The target is a putative glucan synthesis protein from Acetivibrio clariflavus.

Target sequence: MEDRLSKISQLEKKYEFVLPLDYKEFISNHNGEDLERDTFYFRNSWGEEEDSVVHYFFLIDSENDYDDFESEYEFWVVDERLPKDVIPIARDPFGNLICISVSEDSYGKVLFWDHEKDDDECFSIIADSFTEFYNMLE

Starting minibinder: RLRERILRKIERAFREYFGDDEYNDRYAEELADEFLEYLKNNPGSARVSFRLFFDEEVREYERRR

The predicted pose of the binder on its target:
Amino acid sequence: MEDRLSKISQLEKKYEFVLPLDYKEFISNHNGEDLERDTFYFRNSWGEEEDSVVHYFFLIDSENDYDDFESEYEFWVVDERLPKDVIPIARDPFGNLICISVSEDSYGKVLFWDHEKDDDECFSIIADSFTEFYNMLE
Amino acid sequence: RLRERILRKIERAFREYFGDDEYNDRYAEELADEFLEYLKNNPGSARVSFRLFFDEEVREYERRR
Repeated sequence: MEDRLSKISQLEKKYEFVLPLDYKEFISNHNGEDLERDTFYFRNSWGEEEDSVVHYFFLIDSENDYDDFESEYEFWVVDERLPKDVIPIARDPFGNLICISVSEDSYGKVLFWDHEKDDDECFSIIADSFTEFYNMLE
Repeated sequence: RLRERILRKIERAFREYFGDDEYNDRYAEELADEFLEYLKNNPGSARVSFRLFFDEEVREYERRR
């Protein structure tokens, strides 16, 4: 088995970000298994309660393009569809993303990006850390 | 279970677009099945967009009303 932590470190150096340790420990051991609990709830940026589901997490060095972490990062962040300090880590079935912030102000927070919204309404905070996010899944 | 969540999202979008009085249960069920089938057949579609799917389908629905 290839050392996924080493590959993650290479990505961090290449794109100049540092992922939270709890997320790195999770994703280095995740092989695309179906989630028994996949549903999360949050208050969106305009104050309403909202829910979605994790369709799949992006994998490190995946055999497929559609769920490969680097391929998704290139599409969303390198191509400037999302801010540089917002790292996509999963998607829901509807075209939205679950992301981790690597911004100094909000480091480690898990965010929901809503493709149907613009400006101040497109990002919402789901959780303060990946561990909190993963533990809230129902 | 995923189908139920797709259906709820379609219902909300339909009511927002047409208003509560115009909601068509049978059509919403058909759209949910269609979207679910699309997801099953396109696991690698990084560019899935519910908004684009819904907008395209609802325009077709309006032309046929």

All structures and binding effects here are computed by a model rather than measured.

## Variant 1

Arg5→Val + Lys9→Arg + Phe50→Tyr is predicted to destabilize the complex. In the starting baseline, binder Arg5 hydrogen-bonds to target Thr39 and pairs with Asp51, Lys9 pairs with target Glu116, and Phe50 lies against target Phe94. The variant cannot be placed reliably, so no single mutation can be blamed.

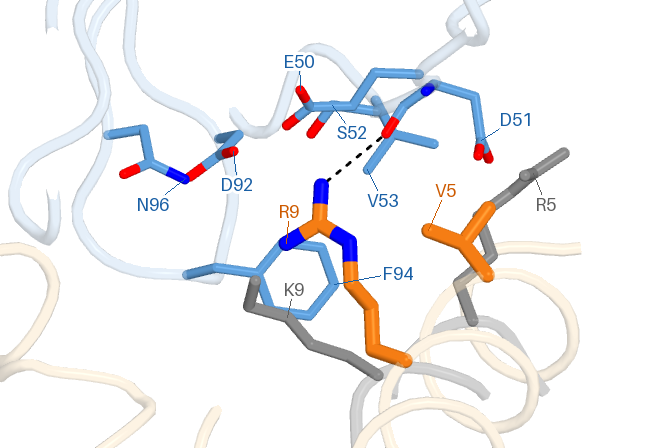
Arg5→Val and Lys9→Arg near target Asp51, Val53 and Phe94, with old side chains gray, new ones orange and target residues blue. Here and below, any dashes link polar atoms that lie close in one sampled model; the text follows the consensus of the predictions, so the two can differ.

## Variant 2

Leu2→Phe + Phe35→Met + Gly44→Arg + Arg51→Glu is predicted to destabilize the complex severely, and no dependable binding mode emerges. Binder Leu2 and Phe35 normally cover target Pro93 and Phe94, respectively. Charge repulsion may contribute, since the binder's new Glu51 replaces the salt-bridge partner of target Glu116.

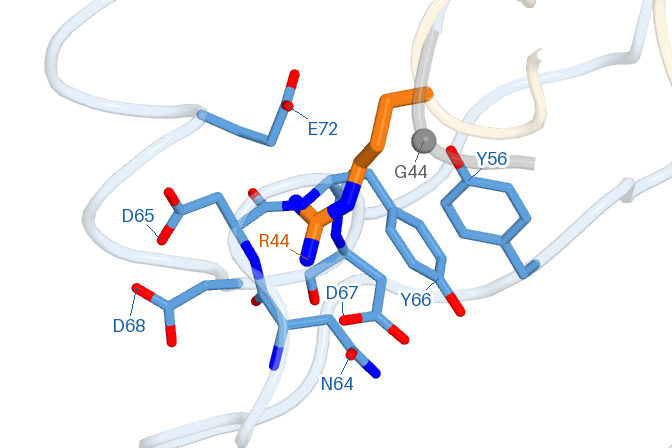
Gly44→Arg, overlaid on the baseline pose, near target Asp65, Tyr66 and Asp67.

## Variant 3

Leu2→Met + Arg64→Glu leaves predicted stability essentially unchanged. In the binder's first helix, flexible Met2 reaches target Val53 as well as Pro93, but binder Arg51 loses its packing with target His115. Binder position 64 makes no lasting contact either way. The baseline stays.

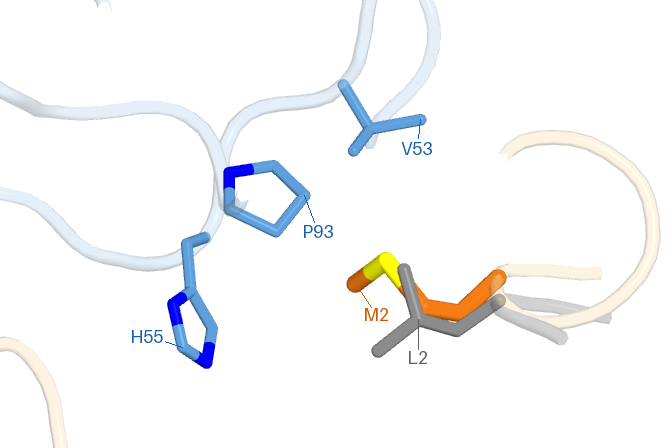
Leu2→Met beside target Val53, His55 and Pro93.

## Variant 4

With Leu2→Met + Lys9→Arg + Phe50→Tyr, the prediction is a less stable complex, and the binder's placement is uncertain. As in variant 1, both Lys9 and Phe50 of the binder change, so disturbing these neighbors of target Phe94 together may be costly in this background.

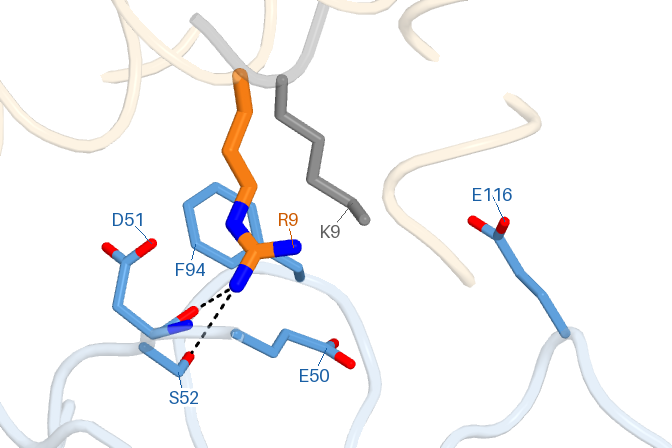
Lys9→Arg near target Asp51, Phe94 and Glu116.

## Variant 5

Arg1→Ala + Arg5→Asn + Ala46→Met has little predicted effect on stability. Binder Asn5 replaces the salt bridge to target Asp51 with a hydrogen bond, and loop residue Met46 leans on target Arg91. Meanwhile, binder Lys9 loses target Glu116, and binder Arg51 loses target His115. Gains and losses may cancel, and the baseline stays.

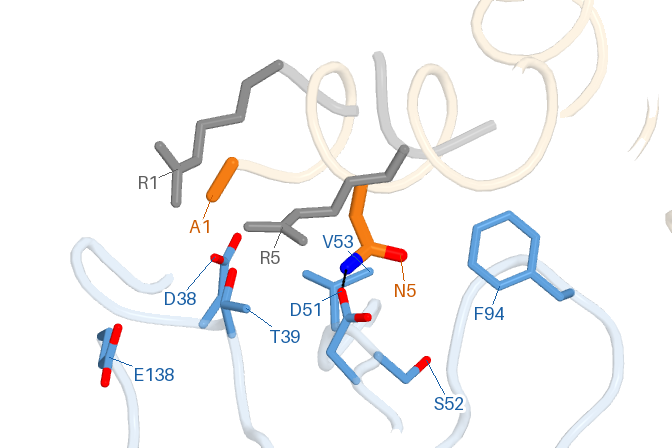
Arg5→Asn and Arg1→Ala near target Asp38, Thr39 and Asp51.

## Variant 6

Arg1→Ser + Leu2→Met + Arg5→Val + Lys9→Arg is predicted to stabilize the complex and becomes the baseline. Binder Met2 spreads over target Val53, His55 and Pro93. Binder Val5 gives up arginine's polar bonds and nestles among target Thr39, Ser52, Val53 and Phe94. Binder Arg9 trades target Glu116 for the backbone of Asp51.

Broader nonpolar packing plausibly outweighs the lost bonds, though the credit belongs to the whole set. Val5 and Arg9 also appeared in variant 1, so context matters.

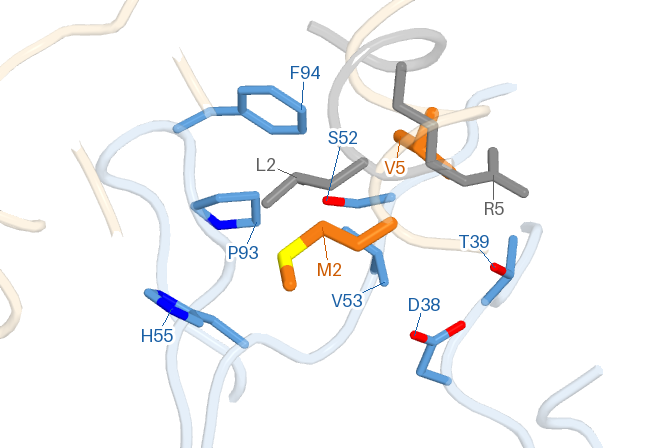
Arg5→Val and Leu2→Met against target Val53, His55, Pro93 and Phe94.

## Variant 7

A large predicted destabilization follows Leu39→Phe + Ala46→Ile + Val48→Leu + Phe50→Leu. In the baseline, binder Leu39 rests on target His55 and Pro93, Ala46 on target Arg91, and Phe50 on target Phe94. Larger side chains at the first two sites could cause crowding, but the model finds no trustworthy arrangement to check this against.

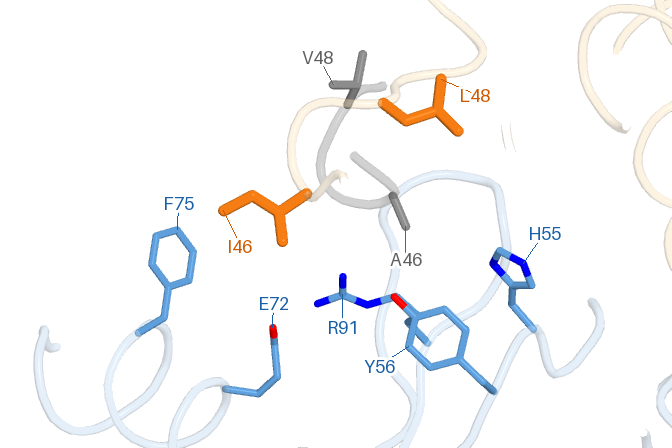
Ala46→Ile and Val48→Leu, overlaid on the baseline pose, near target Tyr56, Phe75 and Arg91.

## Variant 8

Arg8→Met + Phe35→Lys + Arg47→Ala is predicted to destabilize the complex. Uncharged Met8 cannot keep the binder's salt bridge to target Asp51, and Lys35 only grazes the target's Pro93–Phe94 patch, which the ring used to cover. Binder Ala47 gives up target Glu72 and Phe75, although it also removes a positive charge near target Arg91.

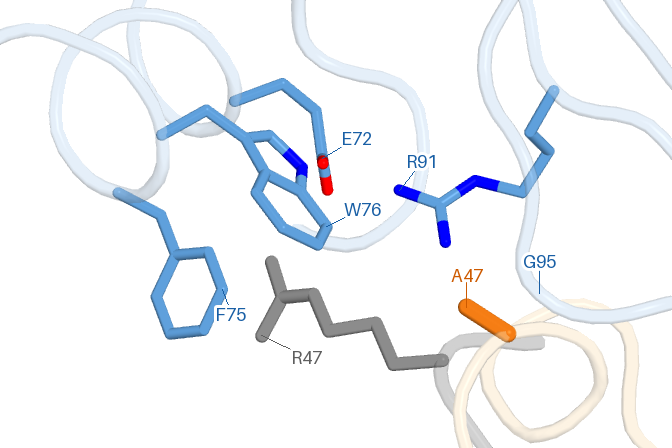
Arg47→Ala near target Glu72, Phe75 and Arg91.

## Variant 9

Arg47→Pro + Glu57→Lys is predicted to stabilize the complex, and both mutations carry forward. Binder Pro47 settles against target Gly95, leaving Glu72 and Phe75, while Lys57 makes no persistent contact. Proline may stiffen the binder's loop and relieve repulsion from target Arg91. Alanine removed that charge too, but came with other losses, so the two effects cannot be separated.

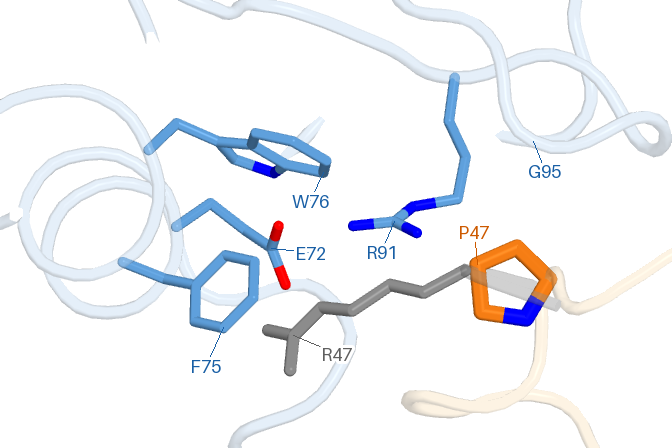
Arg47→Pro near target Glu72, Trp76, Arg91 and Gly95.

## Variant 10

For Phe35→Tyr + Val48→Asp + Phe50→Tyr, the model predicts a more stable complex, giving a new baseline. Tyr35, in the binder's second helix, leaves target Phe94 but stays on Pro93 and hydrogen-bonds to its backbone. Binder Tyr50 still covers target Phe94, and Asp48 only brushes target His115.

The new hydrogen bond is a plausible source of the gain. Tyr50, present in variants 1 and 4, is evidently tolerated in this company.

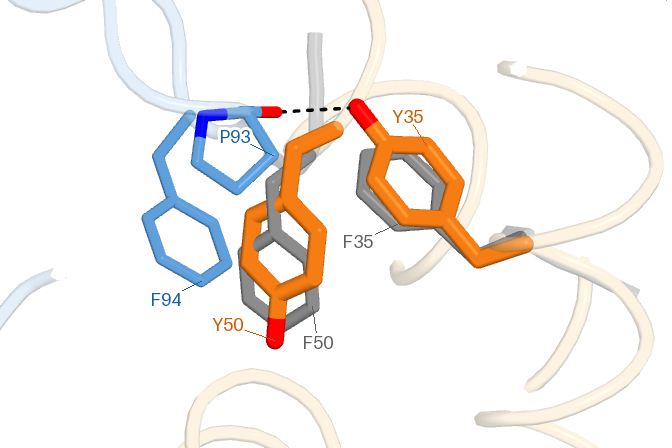
Phe35→Tyr and Phe50→Tyr beside target Pro93 and Phe94.

## Variant 11

Ser1→Ala + Met2→Arg + Arg51→Tyr is predicted to destabilize the complex sharply. Binder Arg2 gains a salt bridge to target Asp38 but abandons His55 and Pro93, while binder Tyr51 loses target Glu116. The binder shifts, and its Pro47 leaves target Trp76. The new ion pair apparently cannot repay these losses.

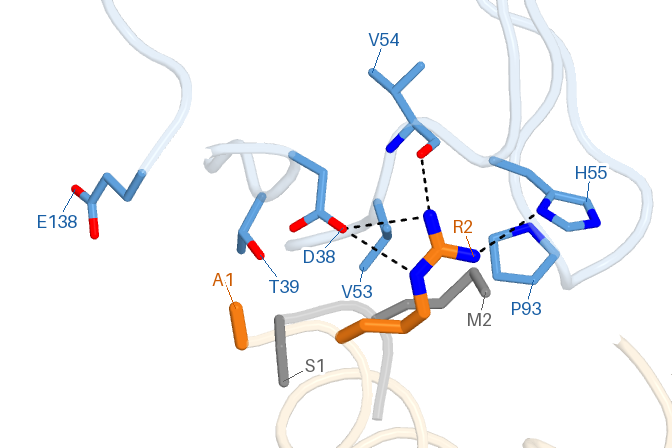
Met2→Arg and Ser1→Ala near target Asp38, Val53, His55 and Pro93.

## Variant 12

Predicted stability falls steeply with Arg9→Ile + Pro47→Val + Tyr50→His, and the binder's position is unresolved. In the baseline, binder Arg9 and Tyr50 flank target Phe94, while Pro47 now touches target Trp76 and makes a backbone hydrogen bond to His115. A looser loop and poorer cover for Phe94 are possible causes.

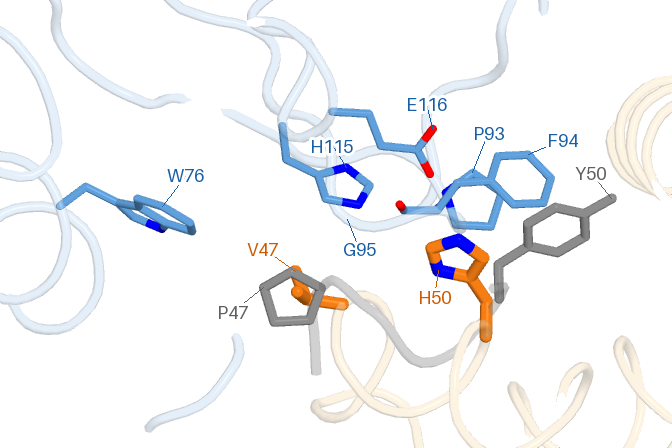
Pro47→Val and Tyr50→His near target Trp76, Phe94 and His115.

## Variant 13

Tyr17→Leu + Glu29→Asn + Val58→Met is predicted to stabilize the complex and is adopted as the baseline. None of these binder positions, spread across its three helices, holds a contact with the target before or after. The contacts do not explain the gain, which might arise within the binder's own fold.

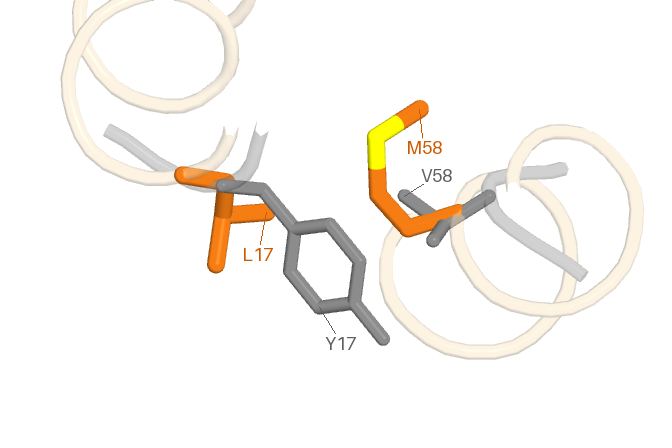
Tyr17→Leu and Val58→Met, with no target residue close enough to draw.

## Variant 14

Arg8→His + Tyr35→Leu + Leu39→Lys is predicted to destabilize the complex greatly. Binder His8 hydrogen-bonds to target Asp51 but loses the salt bridge and arginine's hydrogen bond to target Tyr41. Binder Leu35 loses target Pro93 altogether. Binder Lys39 still lies along target His55 and Pro93, though its charge may suit that surface poorly.

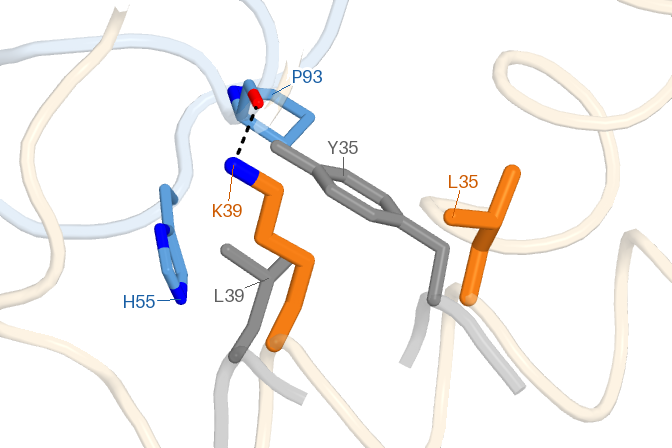
Leu39→Lys and Tyr35→Leu near target His55 and Pro93.

## Variant 15

Arg8→Thr + Pro43→Phe + Ser45→Thr + Arg51→Asn brings a major predicted loss of stability. Short, neutral Thr8 and Asn51 forfeit the binder's salt bridges to target Asp51 and Glu116. Binder Phe43 still meets target Tyr66 but lacks proline's backbone hydrogen bond to Tyr56. A new backbone bond from binder Thr45 to target Arg91 seems too little to compensate.

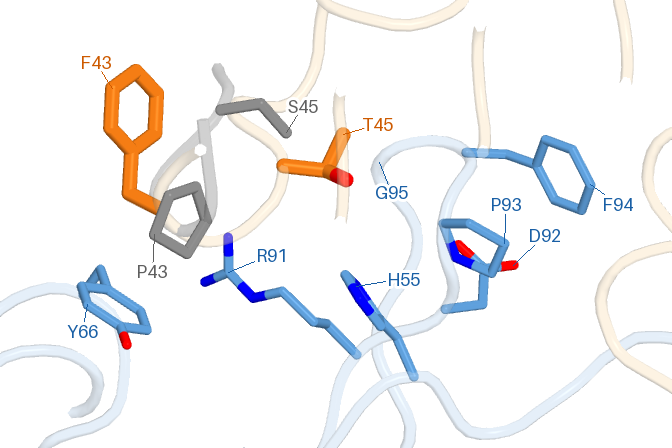
Pro43→Phe and Ser45→Thr near target Tyr66 and Arg91.

## Variant 16

Tyr35→Phe + Arg51→Lys, though conservative, is predicted to destabilize the complex. Without the hydroxyl, binder Phe35 cannot hydrogen-bond to target Pro93 and only skims it. Binder Lys51 keeps its charge yet loses target Glu116, suggesting that arginine's reach and geometry matter. Either change could account for the result.

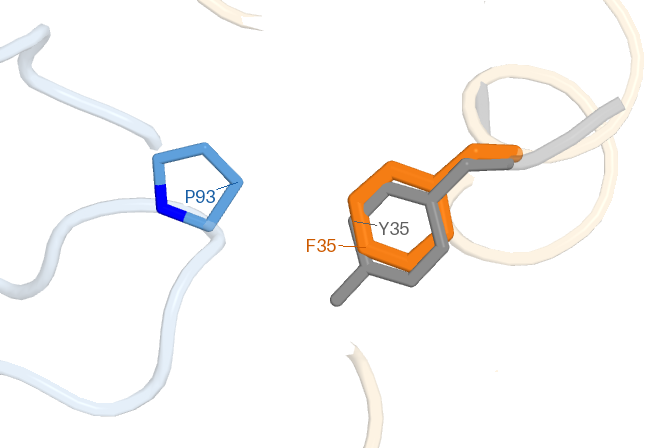
Tyr35→Phe beside target Pro93.

## Variant 17

Leu52→Arg + Asp55→Glu + Arg63→Gly is predicted to destabilize the complex. These positions in the binder's third helix make no stable target contacts, yet binder Arg51 loses its salt bridge to target Glu116. The mutations may act indirectly by unsettling the helix that presents it.

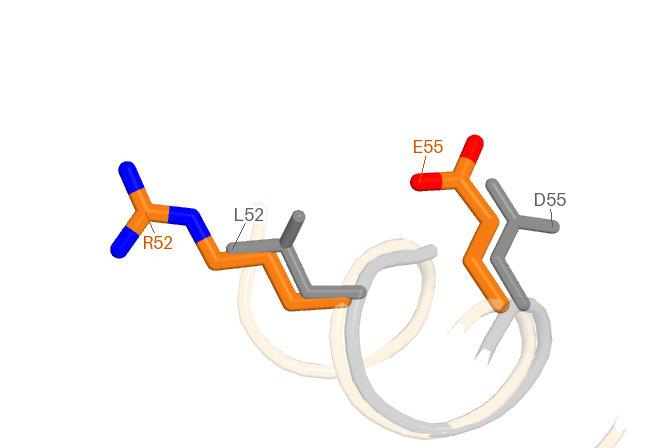
Leu52→Arg and Asp55→Glu, with no target residue close enough to draw.

## The final design

The best design is variant 13, which accumulates the mutations of variants 6, 9, 10 and 13. It is predicted to form a far more stable complex than the starting binder, with a confidently modelled interface.

Final sequence: SMREVILRRIERAFRELFGDDEYNDRYANELADEYLEYLKNNPGSAPDSYRLFFDEKMREYERRR

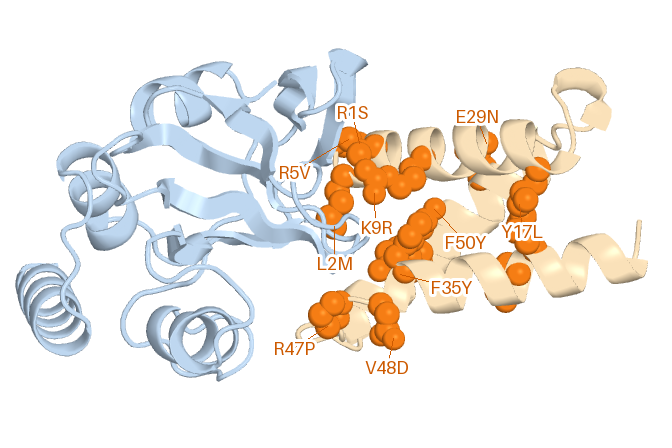
The final complex, with the target pale blue, the binder pale orange and side chains that differ from the start as orange spheres.

## What the target wants

The predictions favor close, mostly nonpolar cover of target Val53, His55, Pro93 and Phe94. The binder supplies it through flexible Met2, compact Val5, aliphatic Ile6 and Leu39, the long side chain of Arg9 and an aromatic ring at position 50. Tyrosine suits binder position 35, where it both touches target Pro93 and hydrogen-bonds to its backbone.

Around this patch, the predictions favor arginine at binder positions 8 and 51, pairing with target Asp51 and Glu116; every variant replacing either fares worse. In the binder's loop, Pro43 meets target Tyr56 and Tyr66, while Pro47 meets target Trp76 and His115.

They disfavor charged residues at binder positions 2, 35 and 39, smaller side chains at 50, replacing those prolines, and changes that dislodge Arg51 indirectly. Because mutations always come in groups here, each preference remains an inference.